# Tuning a minibinder against an IclR-type helix-turn-helix protein

The target is an HTH iclR-type domain-containing protein from Pseudomonadota.

Target sequence: MSKTIINASAKTLQVLDVLGRNFAGGFSNGELAKATGLSASQVTRHVATLEARGFAERVPDTDRIRMSHRMAQVAVQLLNSLDNAAARAEESKQRLTRT

Starting binder: SDEDEEEFMYLLAVLKAAIHIAKARKKKAGGKRRKRIKKILRLIRKIVKKVLKKFGAEPLNDFMDNILDN

Every structure and binding effect described here is a computational prediction, with no laboratory measurement behind it.

## Trial 1: R25I+K39R

The R25I+K39R change seems to do nothing for predicted binding. On the binder's first helix, R25 only grazes target V76 and L79, and isoleucine finds no lasting partner. On the second helix, K39R trades a brush with target E90 for packing against A86, while binder R36 loses target A87 and a hydrogen bond to the backbone of D83. These shifts may cancel out. The starting design remains the current lead.

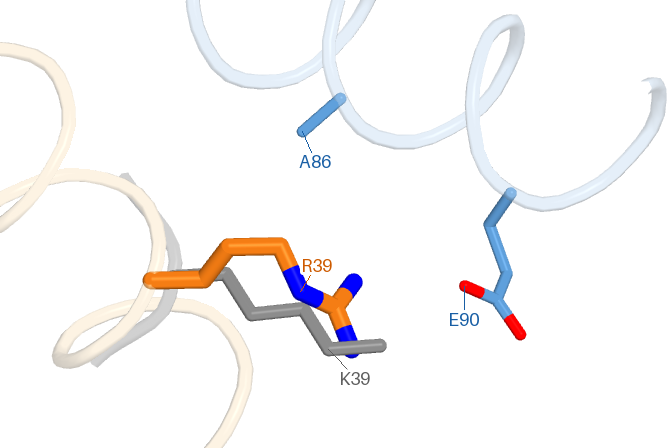
K39R beside target A86 and E90, with the old side chain in gray, the new one in orange and target residues in blue. In every panel, a dashed line is a polar contact in that particular model; the text goes by what most predictions agree on, which may be fewer bonds.

## Trial 2: A13V+I44Q+G56K

The A13V+I44Q+G56K variant is predicted to be far less able to bind. In the current lead, A13 sits against target F55 and M71, I44 against target L82, and the loop residue G56 near target I6. The variant cannot be placed reliably, so its contacts are unknown. Valine may crowd a snug site, or polar glutamine may suit a leucine neighbor poorly. None of the mutations is kept.

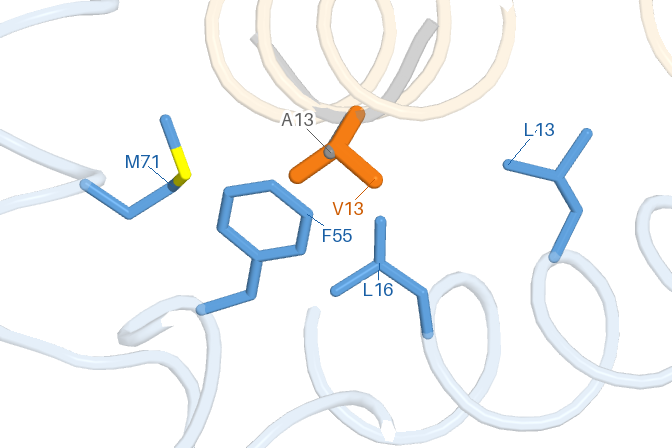
A13V with target L13, L16, F55 and M71.

## Trial 3: K39L

After K39L, the binder is expected to bind tighter, and this variant becomes the current lead. Lysine skims target E90, whereas leucine skims target A86. A nonpolar, helix-friendly residue is a sensible neighbor for alanine, but such faint contacts do not really explain the gain.

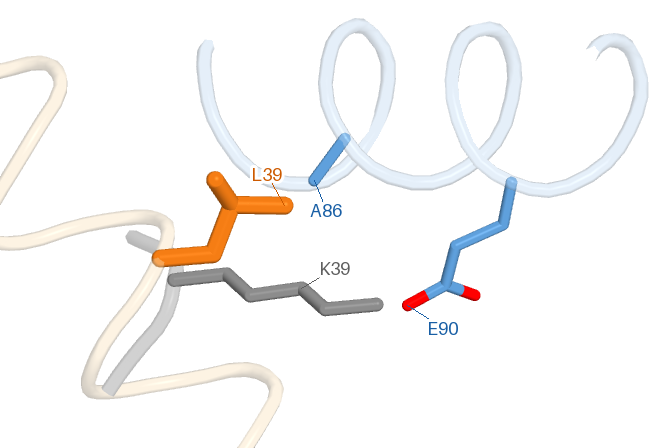
K39L beside target A86 and E90.

## Trial 4: A17Y+L39A

Versus the current lead, A17Y+L39A binds worse in the prediction and is dropped. Binder A17 touches target M67. Tyrosine also reaches target L16 and M71 and hydrogen-bonds to the backbone of target F55. Meanwhile, L39A gives up its light touch on target A86, and binder F8 leaves target M1. Either mutation could be responsible.

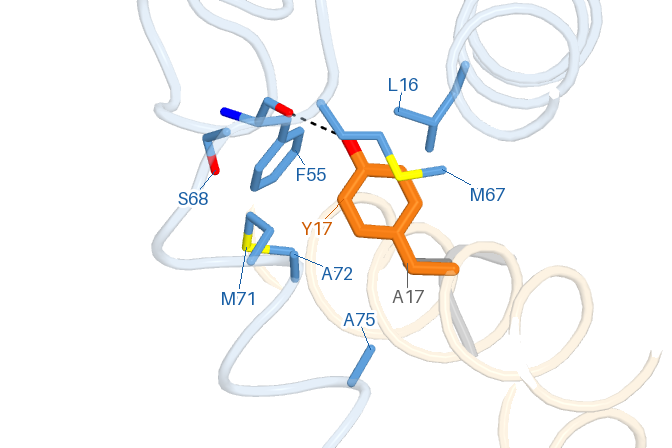
A17Y among target L16, F55, M67 and M71.

## Trial 5: A18Y+L39M

A18Y+L39M sharply weakens predicted affinity and is discarded. Beforehand, binder A18 rests on target L79 and binder L39 lies near target A86. Afterward, there is no trustworthy bound arrangement to inspect. A tyrosine ring may not fit where alanine meets the target helix, though its effect cannot be separated from the methionine's.

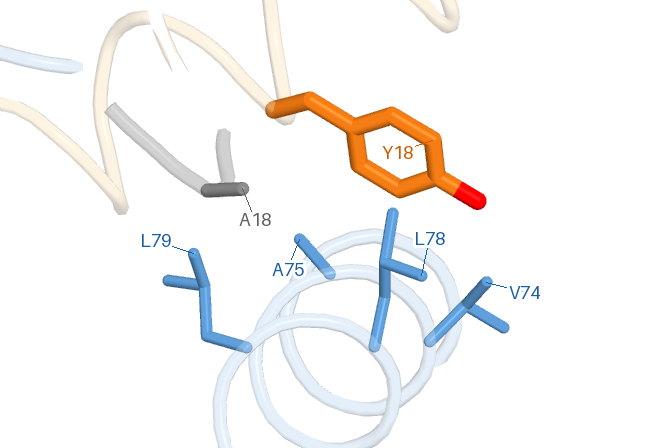
A18Y with target V74, A75, L78 and L79.

## Trial 6: F55L

F55L is computed to be unfavorable for binding. Binder F55, at the end of the second helix, lies against target M1, while leucine only brushes target I6. Binder F8 also loses target M1, and binder M9 loses target T12. New contacts, from binder L15 to target L78 and binder L60 to target A10, apparently fail to compensate. The ring may help seat the target's N-terminus, and it stays.

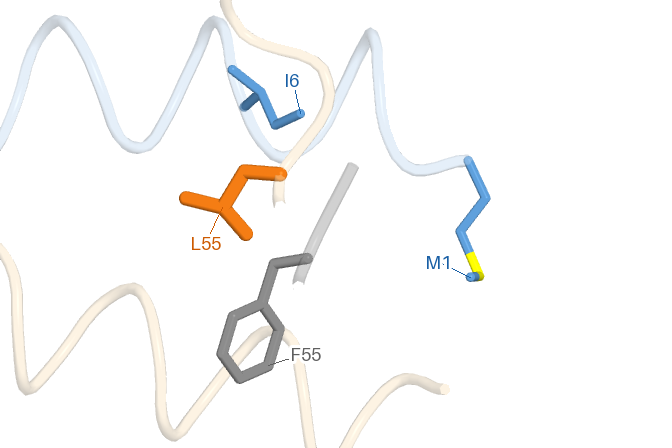
F55L near target M1 and I6.

## Trial 7: A57V

The A57V change seems to make no difference to modelled binding. Both alanine and valine at this third-helix position rest against target I6, so the extra bulk finds no new partner. The current lead keeps alanine.

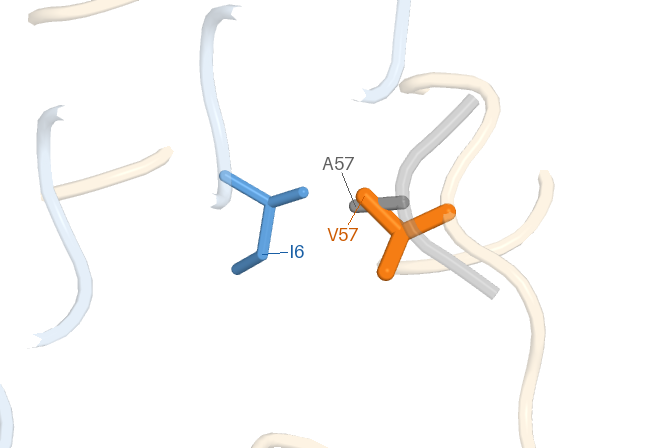
A57V beside target I6.

## Trial 8: A17L

The A17L variant is predicted to leave the binder less able to bind, and it is set aside. Leucine keeps alanine's contact with target M67 and adds M71 and A75. Along the same helix, however, binder F8 loses target M1 and binder M9 loses target L13. Leucine may shift how this helix sits, gaining local packing at a cost farther away.

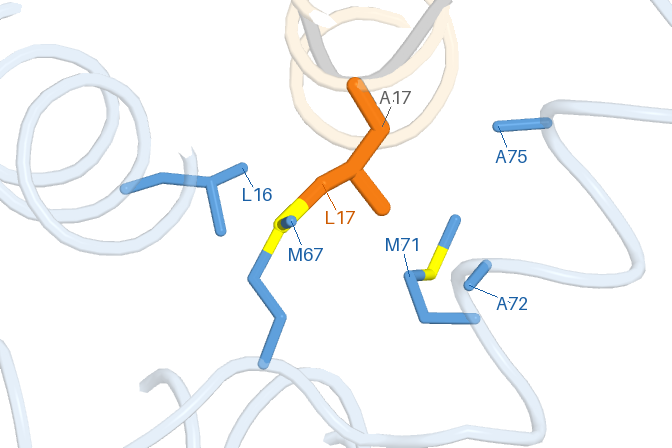
A17L among target L16, M67, M71, A72 and A75.

## Trial 9: F8N+A18G+F63I

After F8N+A18G+F63I, the binder is expected to bind more loosely. F8N loses target M1, A18G turns packing on target L79 into a glancing approach to A75 and L79, and F63I gives up a faint contact with target Q14. Binder L60 gains target A10. Lost nonpolar surface and glycine's tendency to loosen helices are both plausible causes. The current lead stands.

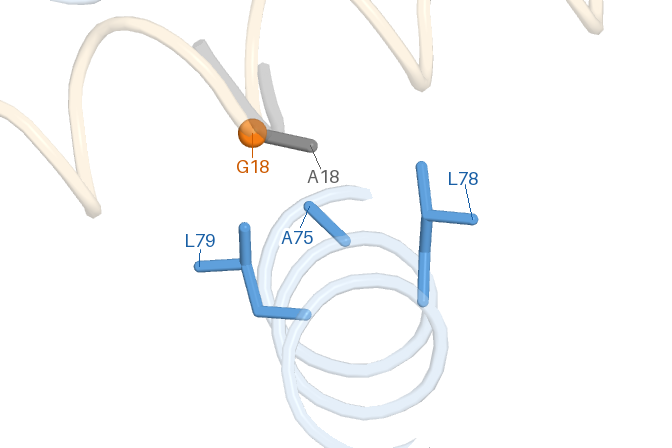
A18G facing target A75, L78 and L79.

## Trial 10: H20L

Compared with the current lead, H20L is modelled to bind worse. Binder H20, on the first helix, hydrogen-bonds to both the side chain and backbone of target D17 and nestles against D17, G20 and R21. Leucine still touches target D17 and G20, but its side chain cannot form hydrogen bonds, which probably explains the loss. Binder K16 also slips off target L13. Histidine stays.

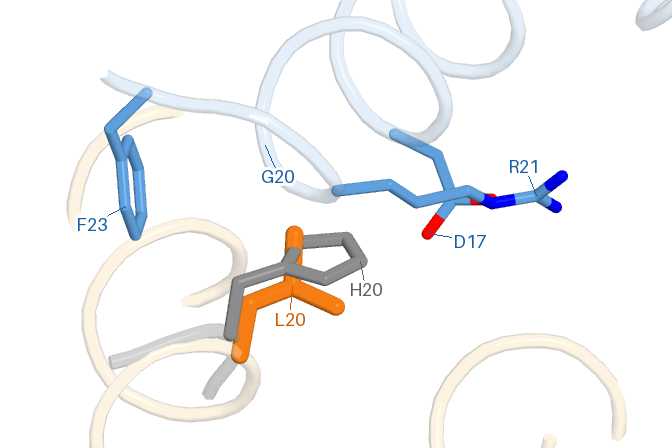
H20L with target D17, G20, R21 and F23.

## Trial 11: F8Q+Y10V+I40V

F8Q+Y10V+I40V lowers predicted affinity and is not kept. The valines retain the old partners: target F55 for position 10, and target L82 and D83 for position 40. Glutamine loses target M1, as does binder F55, and binder E5 leaves target I5. A looser hold on the target's N-terminus may outweigh gains such as a salt bridge from binder E6 to target R53.

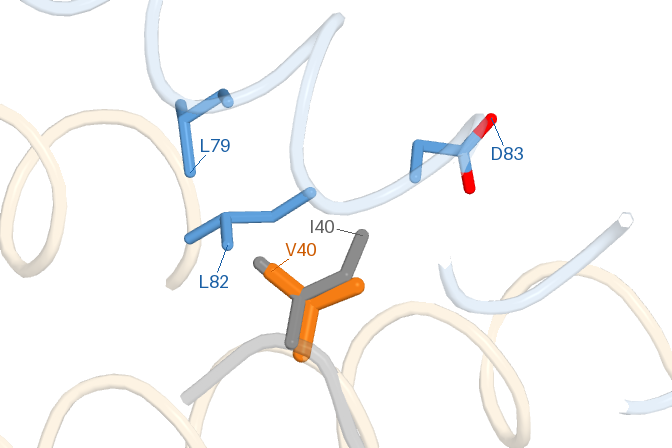
I40V beside target L79, L82 and D83.

## Trial 12: F8G+R36N

F8G+R36N is predicted to be strongly unfavorable for binding. Glycine removes the ring that meets target M1, and binder F55 moves from target M1 to I6. Binder R36 forms a salt bridge with target D83 and leans on A87, whereas short, neutral asparagine hardly reaches D83. Weakening both ends of the interface together may explain the size of the drop. Neither mutation is retained.

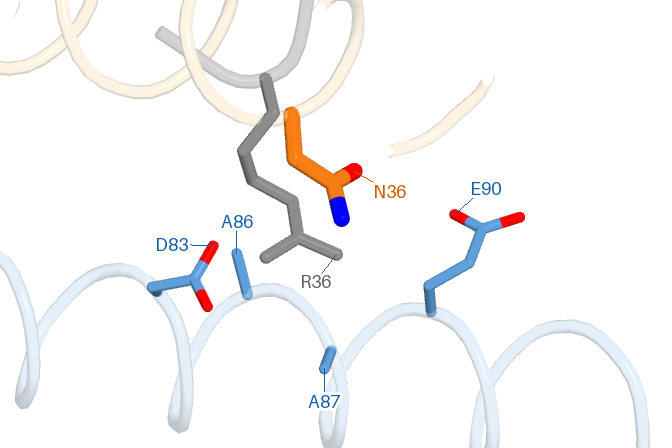
R36N with target D83, A86, A87 and E90.

## Trial 13: Y10L+A17I+G56I

The Y10L+A17I+G56I change seems to hurt predicted binding badly, and it is dropped. Position 10 still meets target F55, and A17I extends from target M67 to M71, A72 and A75. G56I loses a slight contact with target I6, and binder F8 loses target M1. The contacts alone do not account for so large a loss. One possibility is that the loop needs glycine's flexibility.

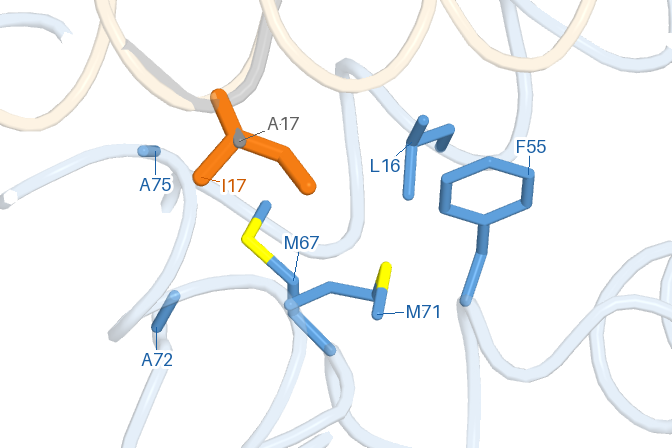
A17I among target M67, M71, A72 and A75.

## Trial 14: K16I+A17W

The K16I+A17W variant is predicted to be far better able to bind, and it becomes the current lead. K16I gives up a salt bridge with target D17 but lies across L13, L16 and D17. Tryptophan spreads beyond target M67 to L16, L19, G20 and M71. Elsewhere, target R53 gains a salt bridge with binder E5 and packing from binder M9, and binder F55 forms a backbone hydrogen bond with target M1. Covering more nonpolar surface is a likely benefit, but neither mutation can take sole credit.

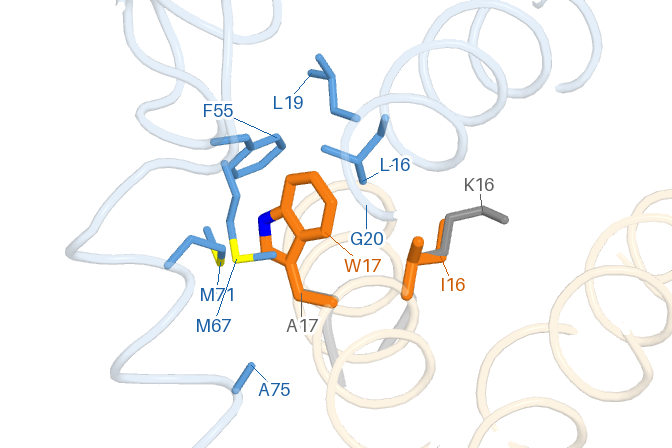
A17W and K16I with target L16, L19, G20, M67 and M71.

## Trial 15: E5N+L43F

After E5N+L43F, the binder is expected to bind as before. E5N exchanges the salt bridge with target R53 for a hydrogen bond to S9, while L43F extends from target L82 to A85 and A86. Binder P59 picks up target I6, but binder F55 loses its backbone bond to target M1. Gains and losses may balance, and the current lead is unchanged.

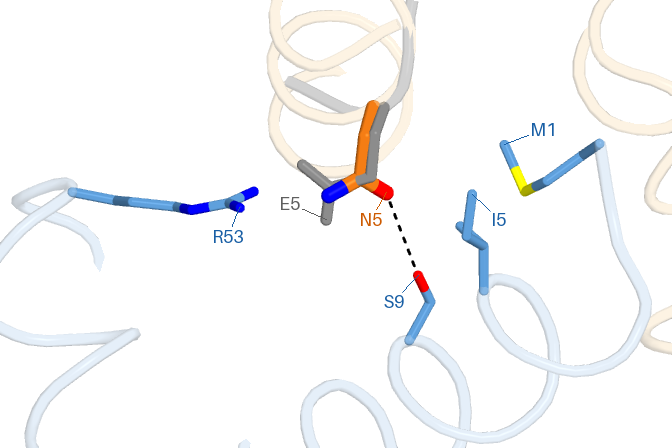
E5N near target M1, I5, S9 and R53.

## Trial 16: P59E

Versus the current lead, P59E binds about equally well in the prediction. Proline has no consistent partner here, while glutamate rests against target I6, and binder F8 gains target S9. A charged side chain probably earns little beside isoleucine. Proline stays.

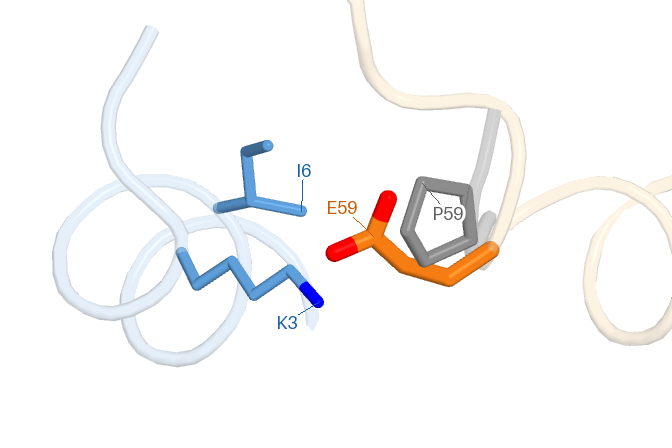
P59E beside target K3 and I6.

## Trial 17: L12A+W17T+I44V

L12A+W17T+I44V improves predicted affinity, making it the current lead. All three side chains shrink. Alanine still meets target L13, while I44V eases off target L82, only grazing it and L79. Threonine gives up target L16, L19 and G20, keeps M67 and M71, and adds F23 and A75.

Binder A13, A18 and H20 gain packing against target M71, A75 and D17, respectively, although binder Y10 loses target M71. Smaller side chains may let the first helix settle closer, but their individual contributions are unknown.

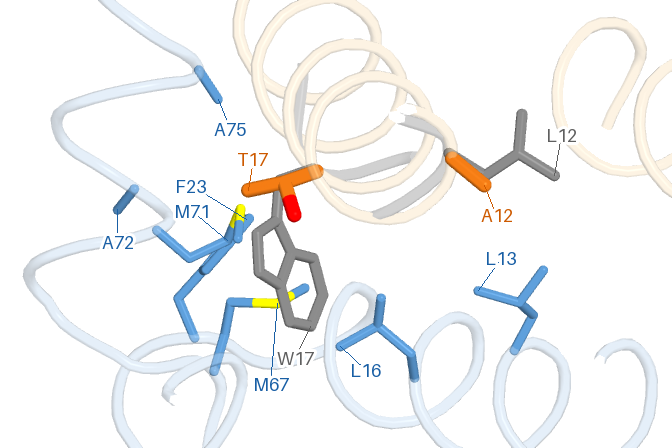
W17T and L12A with target L13, F23, M67, M71 and A75.

## Trial 18: I21K+L43V

I21K+L43V is computed to be neutral for binding and is not adopted. Lysine keeps isoleucine's contact with target F23 and swaps L79 for V76, perhaps using the nonpolar stretch of its side chain. L43V retains only a light touch on target L82. Binder H20, R36 and L39 lose packing against target D17, A87 and A86, respectively. The contacts leave it unclear why this costs so little.

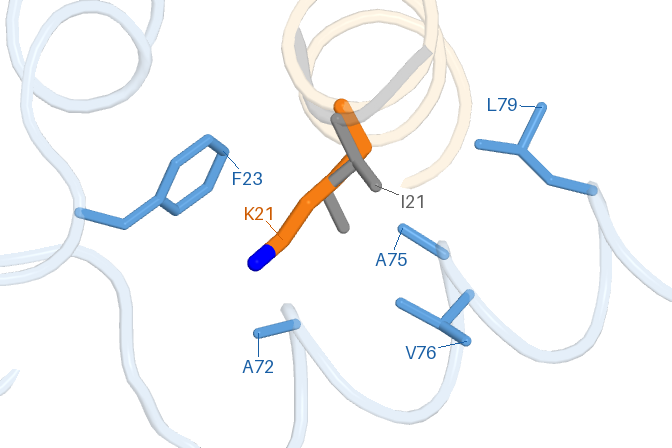
I21K among target F23, V76 and L79.

## The final design

The best design comes from trial 17 and carries L12A+K16I+A17T+K39L+I44V relative to the start. It is predicted to bind far better than the starting binder, with a confidently modelled interface.

Final binder: SDEDEEEFMYLAAVLITAIHIAKARKKKAGGKRRKRIKLILRLVRKIVKKVLKKFGAEPLNDFMDNILDN

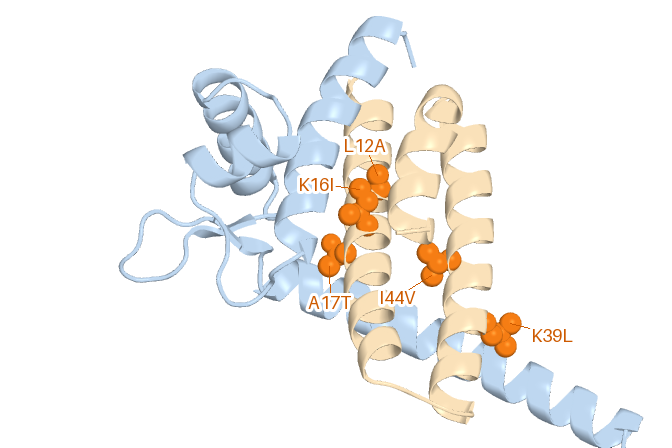
The final complex, with the target in pale blue, the binder in pale orange and side chains that differ from the start as orange spheres.

## What this target wants from a binder

The predictions favor a largely nonpolar first helix laid across target L13, L16, F23, F55, M67, M71, A75 and L79. The best binder uses alanines at 12, 13 and 18, with larger hydrophobic residues at 9, 14 and 16. Position 17 follows no simple size rule: leucine alone lowers predicted affinity, tyrosine and isoleucine appear in losing combinations, and tryptophan and threonine appear in winning ones, both alongside binder I16.

Among polar contacts, binder H20 has the clearest support, hydrogen-bonding to target D17. On the second helix, the favored design pairs R36 with target D83 and places nonpolar residues at 39, 40 and 43 against target L82 and A86. At the other end, the predictions favor aromatic binder F8 and F55 near target M1, though only F55 is tested alone. Binder positions 57 and 59 tolerate the substitutions tried.

The predictions argue against removing the hydrogen bonds at binder position 20 or the ring at 55. More tentatively, since these mutations come in groups, they disfavor replacing binder F8, A18, R36 or G56, or enlarging A13. Throughout, the fit of the whole helix appears to matter more than how many neighbors one side chain can reach.